The target is a KaiA C-terminal domain-containing protein from the Bacteroidota/Chlorobiota group: MTDYRYILSDLKKHLQNKYGNSIKDVILFGSRARGDSMEFSDYDILIVLNTNYSWRDEDKILDLCYDIDLKYNILIDAHLISKNELNTIRGRQPVFINAIKSGIYA

The starting binder is a nanobody of 118 residues: ELQLVESGGGLVQAGGSLTVSCAASGFTFGNYTNHWSRQAPGKERELVATIRAGGRAFYADTVKGRFTISRDNAKNTLYLQMNSLKPEDTAMYYCARRIRGGNTKLYWGQGTQVTVSG

Computed backbone of the complex, before any changes:
């Protein structure tokens, strides 16, 4: 019933309610984005931040994702990266490159 | 190698209480996010409660205030305490472990039946 694009939009809105413009992108990738997901497969979601973030920020962002999990009966596997990290070795890992290049943006 | 065994289900009257348990072998619950889900006949699986590795818990709106998820690390056992039970809570209850890391998988046991009458 519920379109994953609607879920992504709601997740982005939910994150932005707490973190405002620090939330740059919310990107669905992995099997759900490719359309070859299995029952009970996670929603692989990359959250790109405009600002650097602390462990406390990551902890709170994960809590916000669990709100969406329970609201939509899904399982979000959240990955965080800041805009500044995209230009580092971490940002060049295939998981982040592929999500940004081929994922579905909220 | 991983084994999850749910137990403690049964028949209970509406308004009653029941605790279901999940014993794990092959891994330690305390290091992971764990879930309880349920499935009634003819319906899709529904997430009920989540507990993080650090112990923080989250609940579906349909059970919030009535159900409590907890974990006993010494016994490697996950619990779901269910109070103020309603006929709508009738379902097979399943526990799960979640591992992050690209291809996250849930492993489910055979479940334990909870039936709420009245």
């Amino acid at each position: 019933m519920t379109d994953y694009r609607y879920i992504l939009s709601d997740l982005k809105k939910h994150l932005q309610n707490k973190y405002g413009n620090s939330i740059k992108d919310v990107i669905l990738f992995g099997s759900r984005a490719r359309g070859d997901s299995m029952e009970f497969s996670d929603y692989d979601i990359l959250i790109v931040l405009n600002t650097n973030y602390s462990w406390r920020d990551e902890d709170k962002i994960l809590d916000l994702c669990y709100d969406i999990d329970l609201k939509y009966n899904i399982l979000i596997d959240a990955h965080l990266i800041s805009k500044n990290e995209l230009n580092t070795i971490r940002g060049r890992q295939p998981v982040f490159i592929n999500a940004i290049k081929s994922g579905i943006y909220a | 190698e991983l084994q999850l065994v749910e137990s403690g289900g049964g028949l209970v009257q509406a308004g009653g209480s029941l605790t279901v348990s999940c014993a794990a072998s092959g891994f330690t619950f305390g290091n992971y996010t764990n879930h309880w889900s349920r499935q009634a006949p003819g319906k899709e699986r529904e997430l009920v409660a989540t507990i993080r590795a650090g112990g923080r818990a989250f609940y579906a709106d349909t059970v919030k205030g009535r159900f409590t998820i907890s974990r006993d690390n010494a016994k490697n056992t996950l619990y779901l305490q269910m109070n103020s039970l309603k006929p709508e809570d009738t379902a097979m209850y399943y526990c799960a472990r979640r591992i992050r890391g690209g291809n996250t998988k849930l492993y489910w046991g055979q479940g334990t039946q909870v039936t709420v009458s009245g």

The site is largely acidic, with exposed hydrophobic side chains among the charges. A helical stretch of the target presents Asp59, Asp63, Tyr66 and Leu70 to the binder's CDR2 loop, with CDR1 also reaching Tyr66. Target Leu75 and the strand residues Ile76 and Asp77 meet CDR3, while target Phe40 and Asn73 meet the framework. Numbering runs sequentially along each chain and follows no antibody scheme.

Every structure and effect on binding here is computed, so each is a plausible estimate and none is a measurement. Each mutant is built on, and compared with, the best design so far, called the incumbent.

## Mutant 1: position 58

What happens when binder Phe58 is changed to Glu?

Prediction: Binding is expected to be weaker, and the starting design stays. In CDR2, Phe58 lies against target Asp63, Tyr66 and Leu70, whereas the mutant cannot be placed reliably. Glutamate probably suffers both for removing a nonpolar surface and for bringing negative charge to an acidic helix.

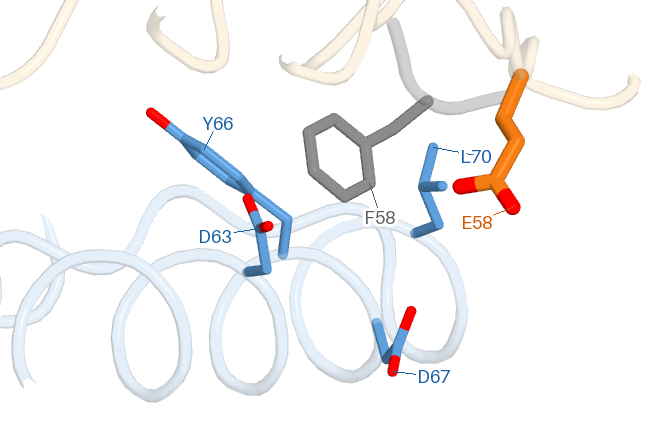
Binder Phe58 to Glu, with the old side chain gray, the new one orange, and target Asp63, Tyr66, Asp67 and Leu70 blue. Throughout, dashed lines are the polar contacts of just the one model drawn; the text counts only contacts that most of the models share.

## Mutant 2: position 98

How does Arg98 to Gln, in CDR3, affect the binder?

Prediction: Predicted binding is about the same, so the substitution is not kept. Arg98 forms a salt bridge with target Asp69, rests on Leu75 and hydrogen-bonds to the Ile76 backbone. Glutamine only grazes target Tyr66, Leu75 and Ile76, but binder Trp108 gains a contact with target Phe40, which may offset the loss.

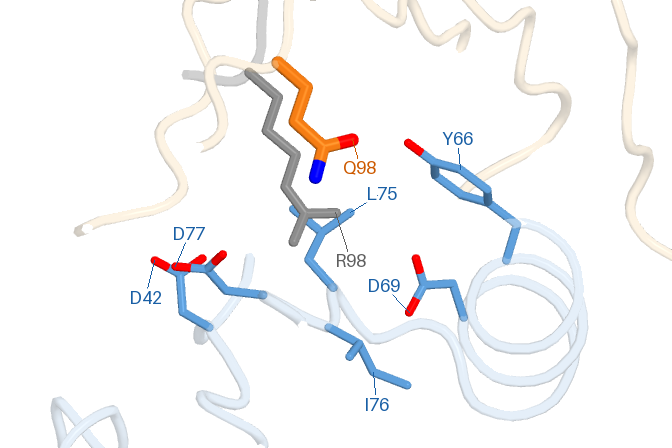
Binder Arg98 to Gln, beside target Tyr66, Asp69, Leu75 and Ile76.

## Mutant 3: positions 50, 59 and 100

What if the binder combines Thr50 to Asn and Tyr59 to Ile in CDR2 with Arg100 to Glu in CDR3?

Prediction: This mutant is predicted to bind worse and is set aside. In the incumbent, Thr50 sits against target Tyr66, Tyr59 brushes target Leu70, and Arg100 just reaches target Leu62, Asp77 and Ala78. No dependable pose emerges afterward. Reversing a charge near target Asp77 could be unfavorable, but the three effects cannot be separated.

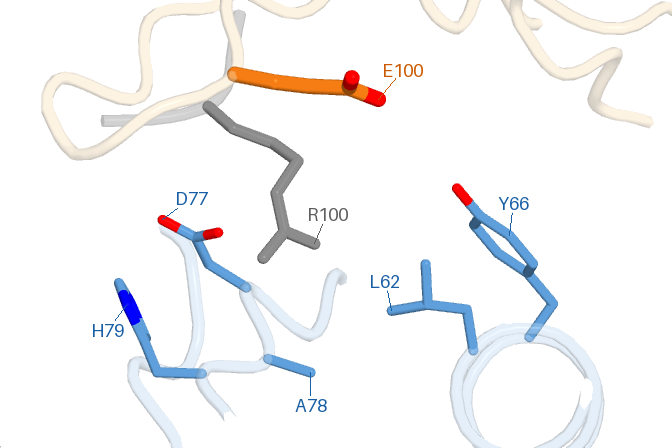
Binder Arg100 to Glu, laid onto the incumbent's pose near target Leu62, Asp77 and Ala78.

## Mutant 4: positions 58, 98 and 100

How does the binder fare with Phe58 to Leu, Arg98 to Glu and Arg100 to Ser?

Prediction: It is expected to be a weaker binder, so the incumbent stands. The aromatic ring on target Tyr66 and Leu70 is gone, CDR3 loses two positive charges, and an acid replaces the partner of target Asp69. Repulsion is a reasonable suspicion, though the pose is uncertain and no single substitution can be blamed.

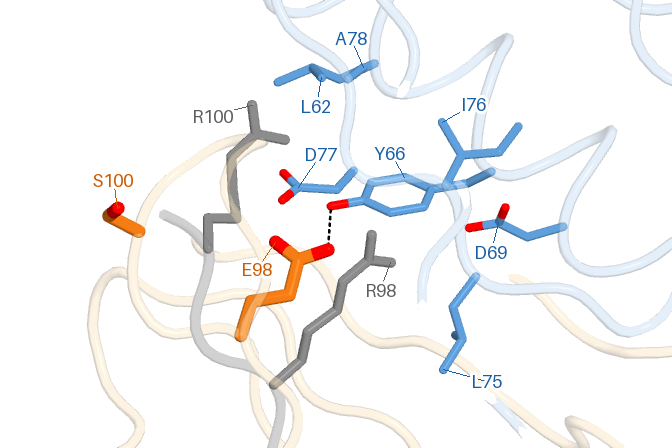
Binder Arg98 to Glu and Arg100 to Ser, with target Leu62, Asp69, Leu75 and Asp77.

## Mutant 5: position 52

What does Arg52 to His do in the binder's CDR2?

Prediction: It is predicted to destabilize the complex and is dropped. Arg52 forms salt bridges with target Asp59 and Asp63 and leans on Tyr66. Histidine, shorter and mostly neutral, may give up those bridges while still needing room for a rigid ring. Its actual contacts are unresolved.

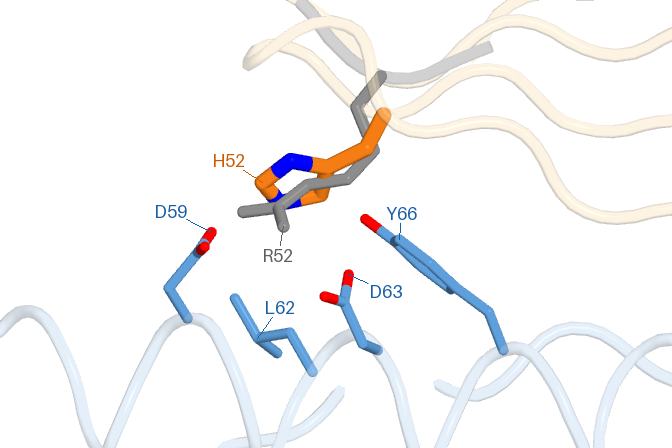
Binder Arg52 to His, facing target Asp59, Asp63 and Tyr66.

## Mutant 6: position 56

What follows from binder Arg56 to Pro, also in CDR2?

Prediction: Predicted binding is weaker, and Arg56 stays. The arginine lies against target Asp63 and pairs with its charge, while the mutant has no trustworthy pose. Proline cannot make that salt bridge and also restricts the loop backbone, either of which could explain the result.

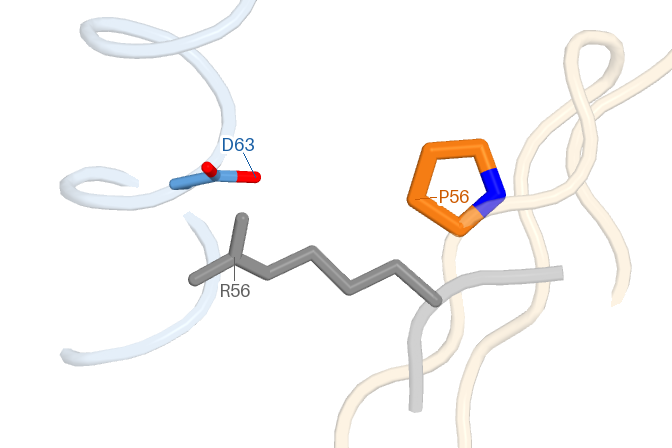
Binder Arg56 to Pro, next to target Asp63.

## Mutant 7: position 35

What is the effect of His35 to Ala in the binder's CDR1?

Prediction: The mutant is predicted to bind worse and is not kept. His35 makes only glancing contact with target Leu75, and the alanine version cannot be docked with confidence. So light a contact hardly explains the loss, and histidine may also support neighboring binder side chains.

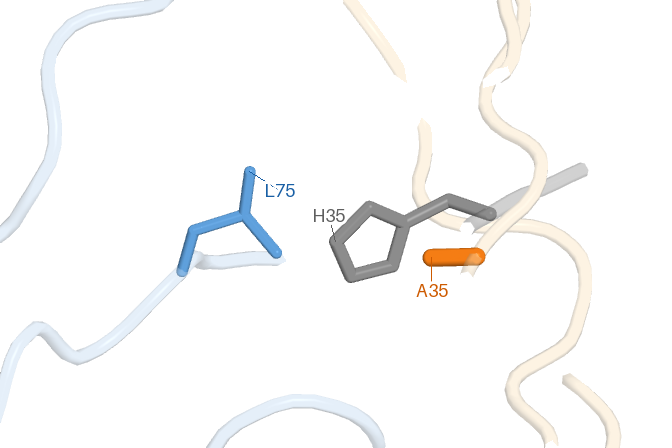
Binder His35 to Ala, near target Leu75.

## Mutant 8: positions 33, 102 and 104

What if the binder takes Thr33 to Val in CDR1, with Gly102 to Asp and Thr104 to Ser in CDR3?

Prediction: Predicted binding is far stronger, and this mutant becomes the incumbent. Val33 still rests on target Tyr66 without threonine's hydrogen bond, and Ser104 preserves the hydrogen bond to target Asp77. Where Gly102 only skims target Asp77, Asp102 forms a salt bridge with target Arg90 and lies against Phe96.

Elsewhere, binder Arg98 switches its salt bridge from target Asp69 to Asp77, and binder Arg100 settles onto target Leu62. Pairing an acid with a basic spot on this acidic site is an attractive explanation, but this mutant alone cannot assign the credit.

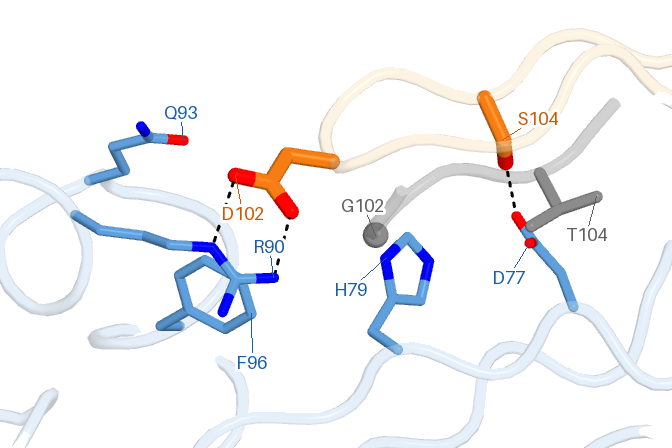
Binder Gly102 to Asp and Thr104 to Ser, with the old binder laid onto the new pose near target Asp77, Arg90 and Phe96.

## Mutant 9: positions 33, 52 and 104

How do Val33 to Leu, Arg52 to Thr and Ser104 to Asn act together in the binder?

Prediction: They are predicted to destabilize the complex greatly, and none is retained. Binder Val33 and Arg52 both touch target Tyr66, Arg52 bridges to target Asp59 and Asp63, and Ser104 bonds to target Asp77. Larger side chains at 33 and 104 might crowd these contacts, but without a credible pose the cause stays open.

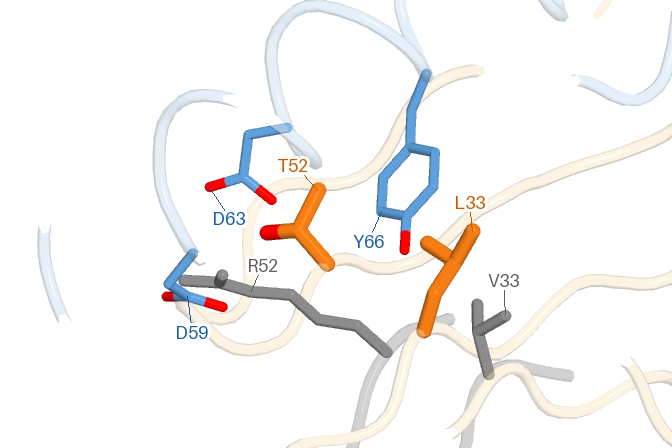
Binder Arg52 to Thr and Val33 to Leu, around target Asp59, Asp63 and Tyr66.

## Mutant 10: position 102

What happens with binder Asp102 to Gly alone?

Prediction: The result is expected to be a far weaker binder, so Asp102 remains. Glycine has no side chain to pair with target Arg90 or cover Phe96, and the pose becomes uncertain. This isolates position 102: Val33 and Ser104 do not sustain the predicted gain of mutant 8 without the aspartate.

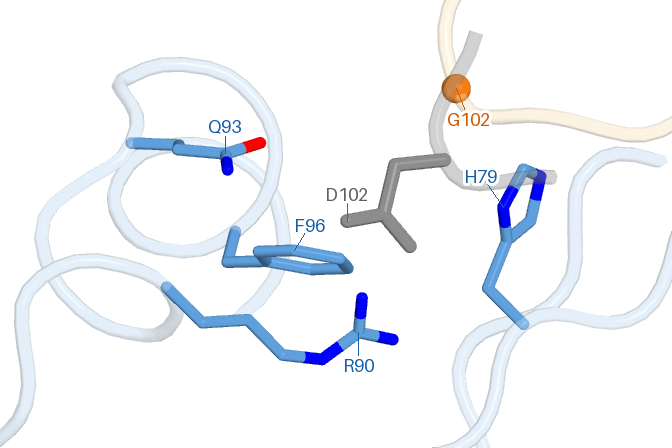
Binder Asp102 to Gly, among target His79, Arg90, Gln93 and Phe96.

## Mutant 11: position 105

How does the binder respond to Lys105 to Tyr in CDR3?

Prediction: It is predicted to bind much worse, and the incumbent holds. Lys105 has no consistent contact with the target and the mutant has no reliable placement, so contacts do not explain this. The lysine may influence the shape of CDR3 or contribute useful overall charge.

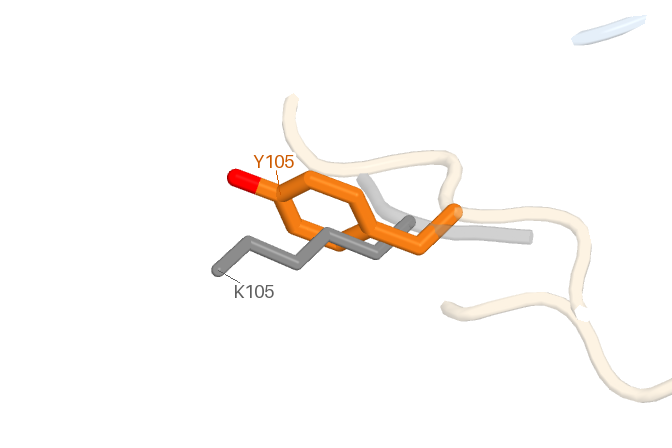
Binder Lys105 to Tyr, laid onto the incumbent's pose, with no target residue close enough to draw.

## Mutant 12: position 52

What comes of binder Arg52 to Leu?

Prediction: Predicted binding is far weaker, and leucine is rejected. In this incumbent, Arg52 bridges to target Asp59 and Asp63, hydrogen-bonds to the Asp59 backbone and lies against Asp63 and Tyr66. The mutant's pose is unresolved, but a bulky nonpolar group would plausibly screen those acids from water while offering them no partner.

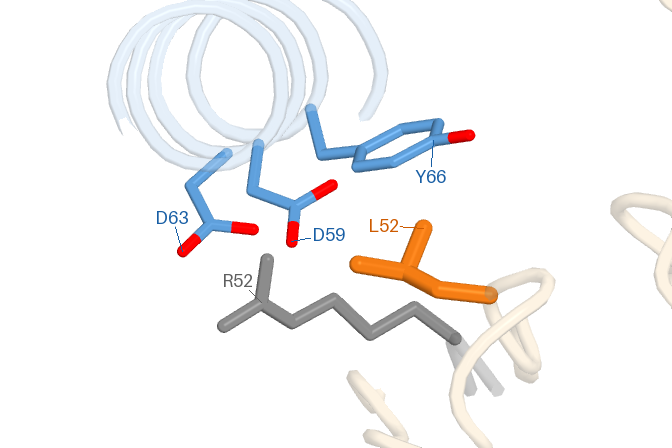
Binder Arg52 to Leu, beside target Asp59, Asp63 and Tyr66.

## Mutant 13: position 52

What comes of binder Arg52 to Ser?

Prediction: This substitution is predicted to stabilize the complex, giving a new incumbent. Ser52 keeps the contact with target Tyr66 but gives up the salt bridges to Asp59 and Asp63, while binder Arg56 gains one to target Asp59. The charge at 52 is thus dispensable. A small polar residue may leave room for Arg56 and water in a way that histidine and leucine do not.

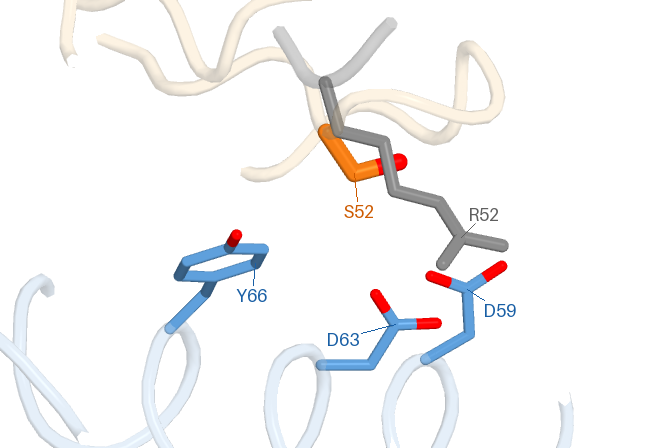
Binder Arg52 to Ser, beside target Asp59, Asp63 and Tyr66.

## Mutant 14: position 102

What does Asp102 to Glu do to the binder?

Prediction: The mutant is expected to be a much weaker binder and is discarded. Aspartate engages target Arg90 and Phe96, whereas glutamate yields no convincing pose. Since the charge is unchanged and the side chain is just one methylene longer, reach and geometry appear to matter here.

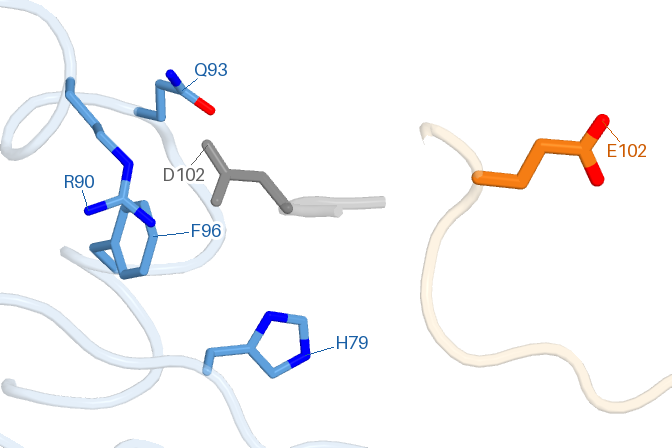
Binder Asp102 to Glu, laid onto the incumbent's pose by target His79, Arg90, Gln93 and Phe96.

## Mutant 15: position 58

How does binder Phe58 to Pro compare with the incumbent?

Prediction: Predicted binding is essentially unchanged, and Phe58 is retained. Proline still touches target Tyr66 and Leu70, though no longer Asp63. Binder Ser52 gains a hydrogen bond to target Asp63. Binder Arg56 trades its bridges to target Asp59 and Asp63 for one to Asp67 and a hydrogen bond to the Asp63 backbone. Set beside the glutamate mutant, this suggests that position 58 needs nonpolar contact more than aromaticity.

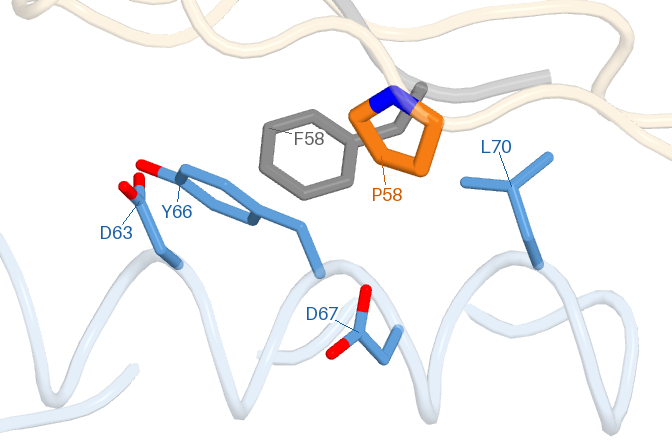
Binder Phe58 to Pro, against target Asp63, Tyr66, Asp67 and Leu70.

## Mutant 16: position 98

What is the effect of binder Arg98 to Gly?

Prediction: It is predicted to destabilize the complex severely, so Arg98 stays. The arginine now bridges to target Asp42 and Asp77, and the glycine mutant finds no well-defined pose. Glutamine is tolerated in the starting design, so charge may not be the whole reason. Glycine also removes packing and may loosen CDR3, and the arginine may matter more with its present partners.

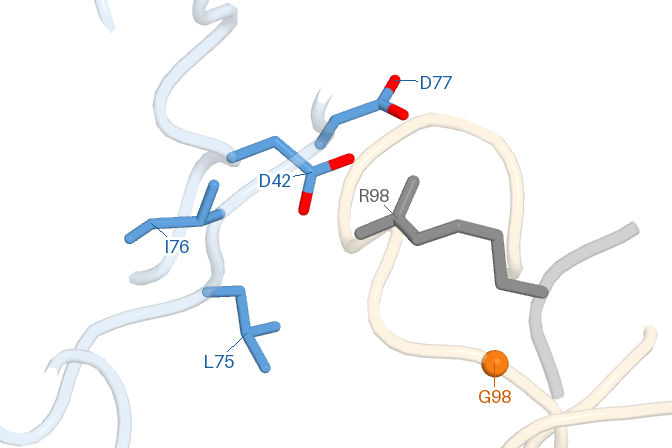
Binder Arg98 to Gly, with target Asp42, Leu75, Ile76 and Asp77.

## Mutant 17: position 34

What follows from Asn34 to Asp in the binder's CDR1?

Prediction: The mutant is predicted to bind better and takes over as incumbent. Neither side chain keeps a contact with the target, although binder Asp102 gains a hydrogen bond to target Gln93. An indirect effect on loop positioning is possible, but the contacts do not establish one.

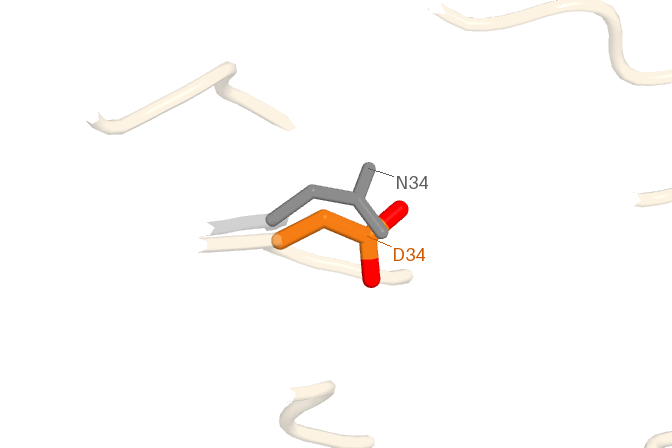
Binder Asn34 to Asp, with no target residue near enough to show.

## Mutant 18: positions 31, 100 and 102

What if the binder combines Asn31 to Trp in CDR1 with Arg100 to Trp and Asp102 to Leu in CDR3?

Prediction: It is expected to bind about equally well, and the incumbent is kept. Unlike Asn31, Trp31 lies against target Glu58 and Asp59. Trp100 loses arginine's salt bridges to those acids but stays on target Leu62, contacts Tyr66, Asp77 and Ala78, and hydrogen-bonds to Tyr66. Leu102 exchanges polar links to target His79, Arg90 and Gln93 for packing against Gln93, Val95 and Phe96. Added nonpolar contact seems to balance the lost polar pairs, though only the combination is tested.

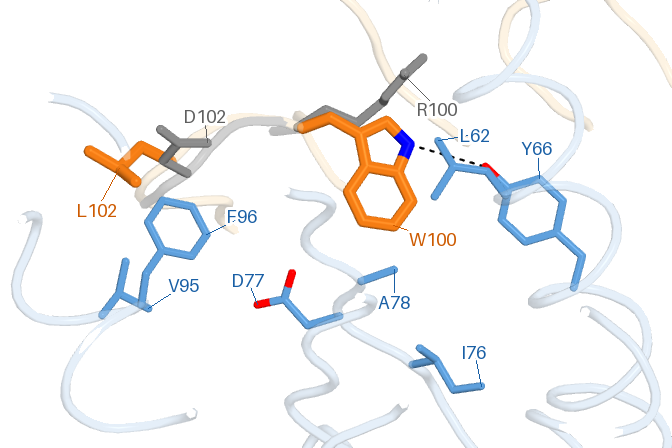
Binder Arg100 to Trp and Asp102 to Leu, with target Leu62, Tyr66, Asp77, Val95 and Phe96.

## What the target wants

The best design overall is mutant 17, which is predicted to bind far better than the start. It carries Thr33 to Val, Asn34 to Asp, Arg52 to Ser, Gly102 to Asp and Thr104 to Ser.

Its sequence is: ELQLVESGGGLVQAGGSLTVSCAASGFTFGNYVDHWSRQAPGKERELVATISAGGRAFYADTVKGRFTISRDNAKNTLYLQMNSLKPEDTAMYYCARRIRGDNSKLYWGQGTQVTVSG

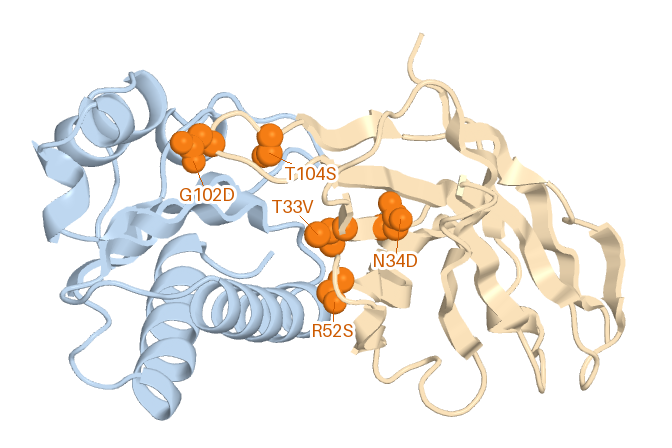
The whole final complex, with the target pale blue, the binder pale orange and side chains that differ from the start as orange spheres.

The predictions favor a CDR3 that matches the target's charges locally: binder Arg98 at target Asp42 and Asp77, Arg100 at target Glu58 and Asp59, and Asp102 at target Arg90, with a hydroxyl at 104 for target Asp77. A more hydrophobic set, binder Trp31, Trp100 and Leu102 together, does about as well.

Around target Tyr66 and Leu70, they favor compact binder residues (Val33, Thr50 and Ser52) and a nonpolar ring at 58, with binder Arg56 serving target Asp63. In the framework, binder Arg45 and Leu47 hydrogen-bond through their backbones to target Asn73 and cover Phe40 and Leu75, though no mutant tests them.

The predictions disfavor Gly or Glu at binder position 102, Gly at 98, His or Leu at 52, Pro at 56 and Glu at 58. They also favor keeping binder Asp34, His35 and Lys105, which influence the computed outcome despite little or no direct contact with the target.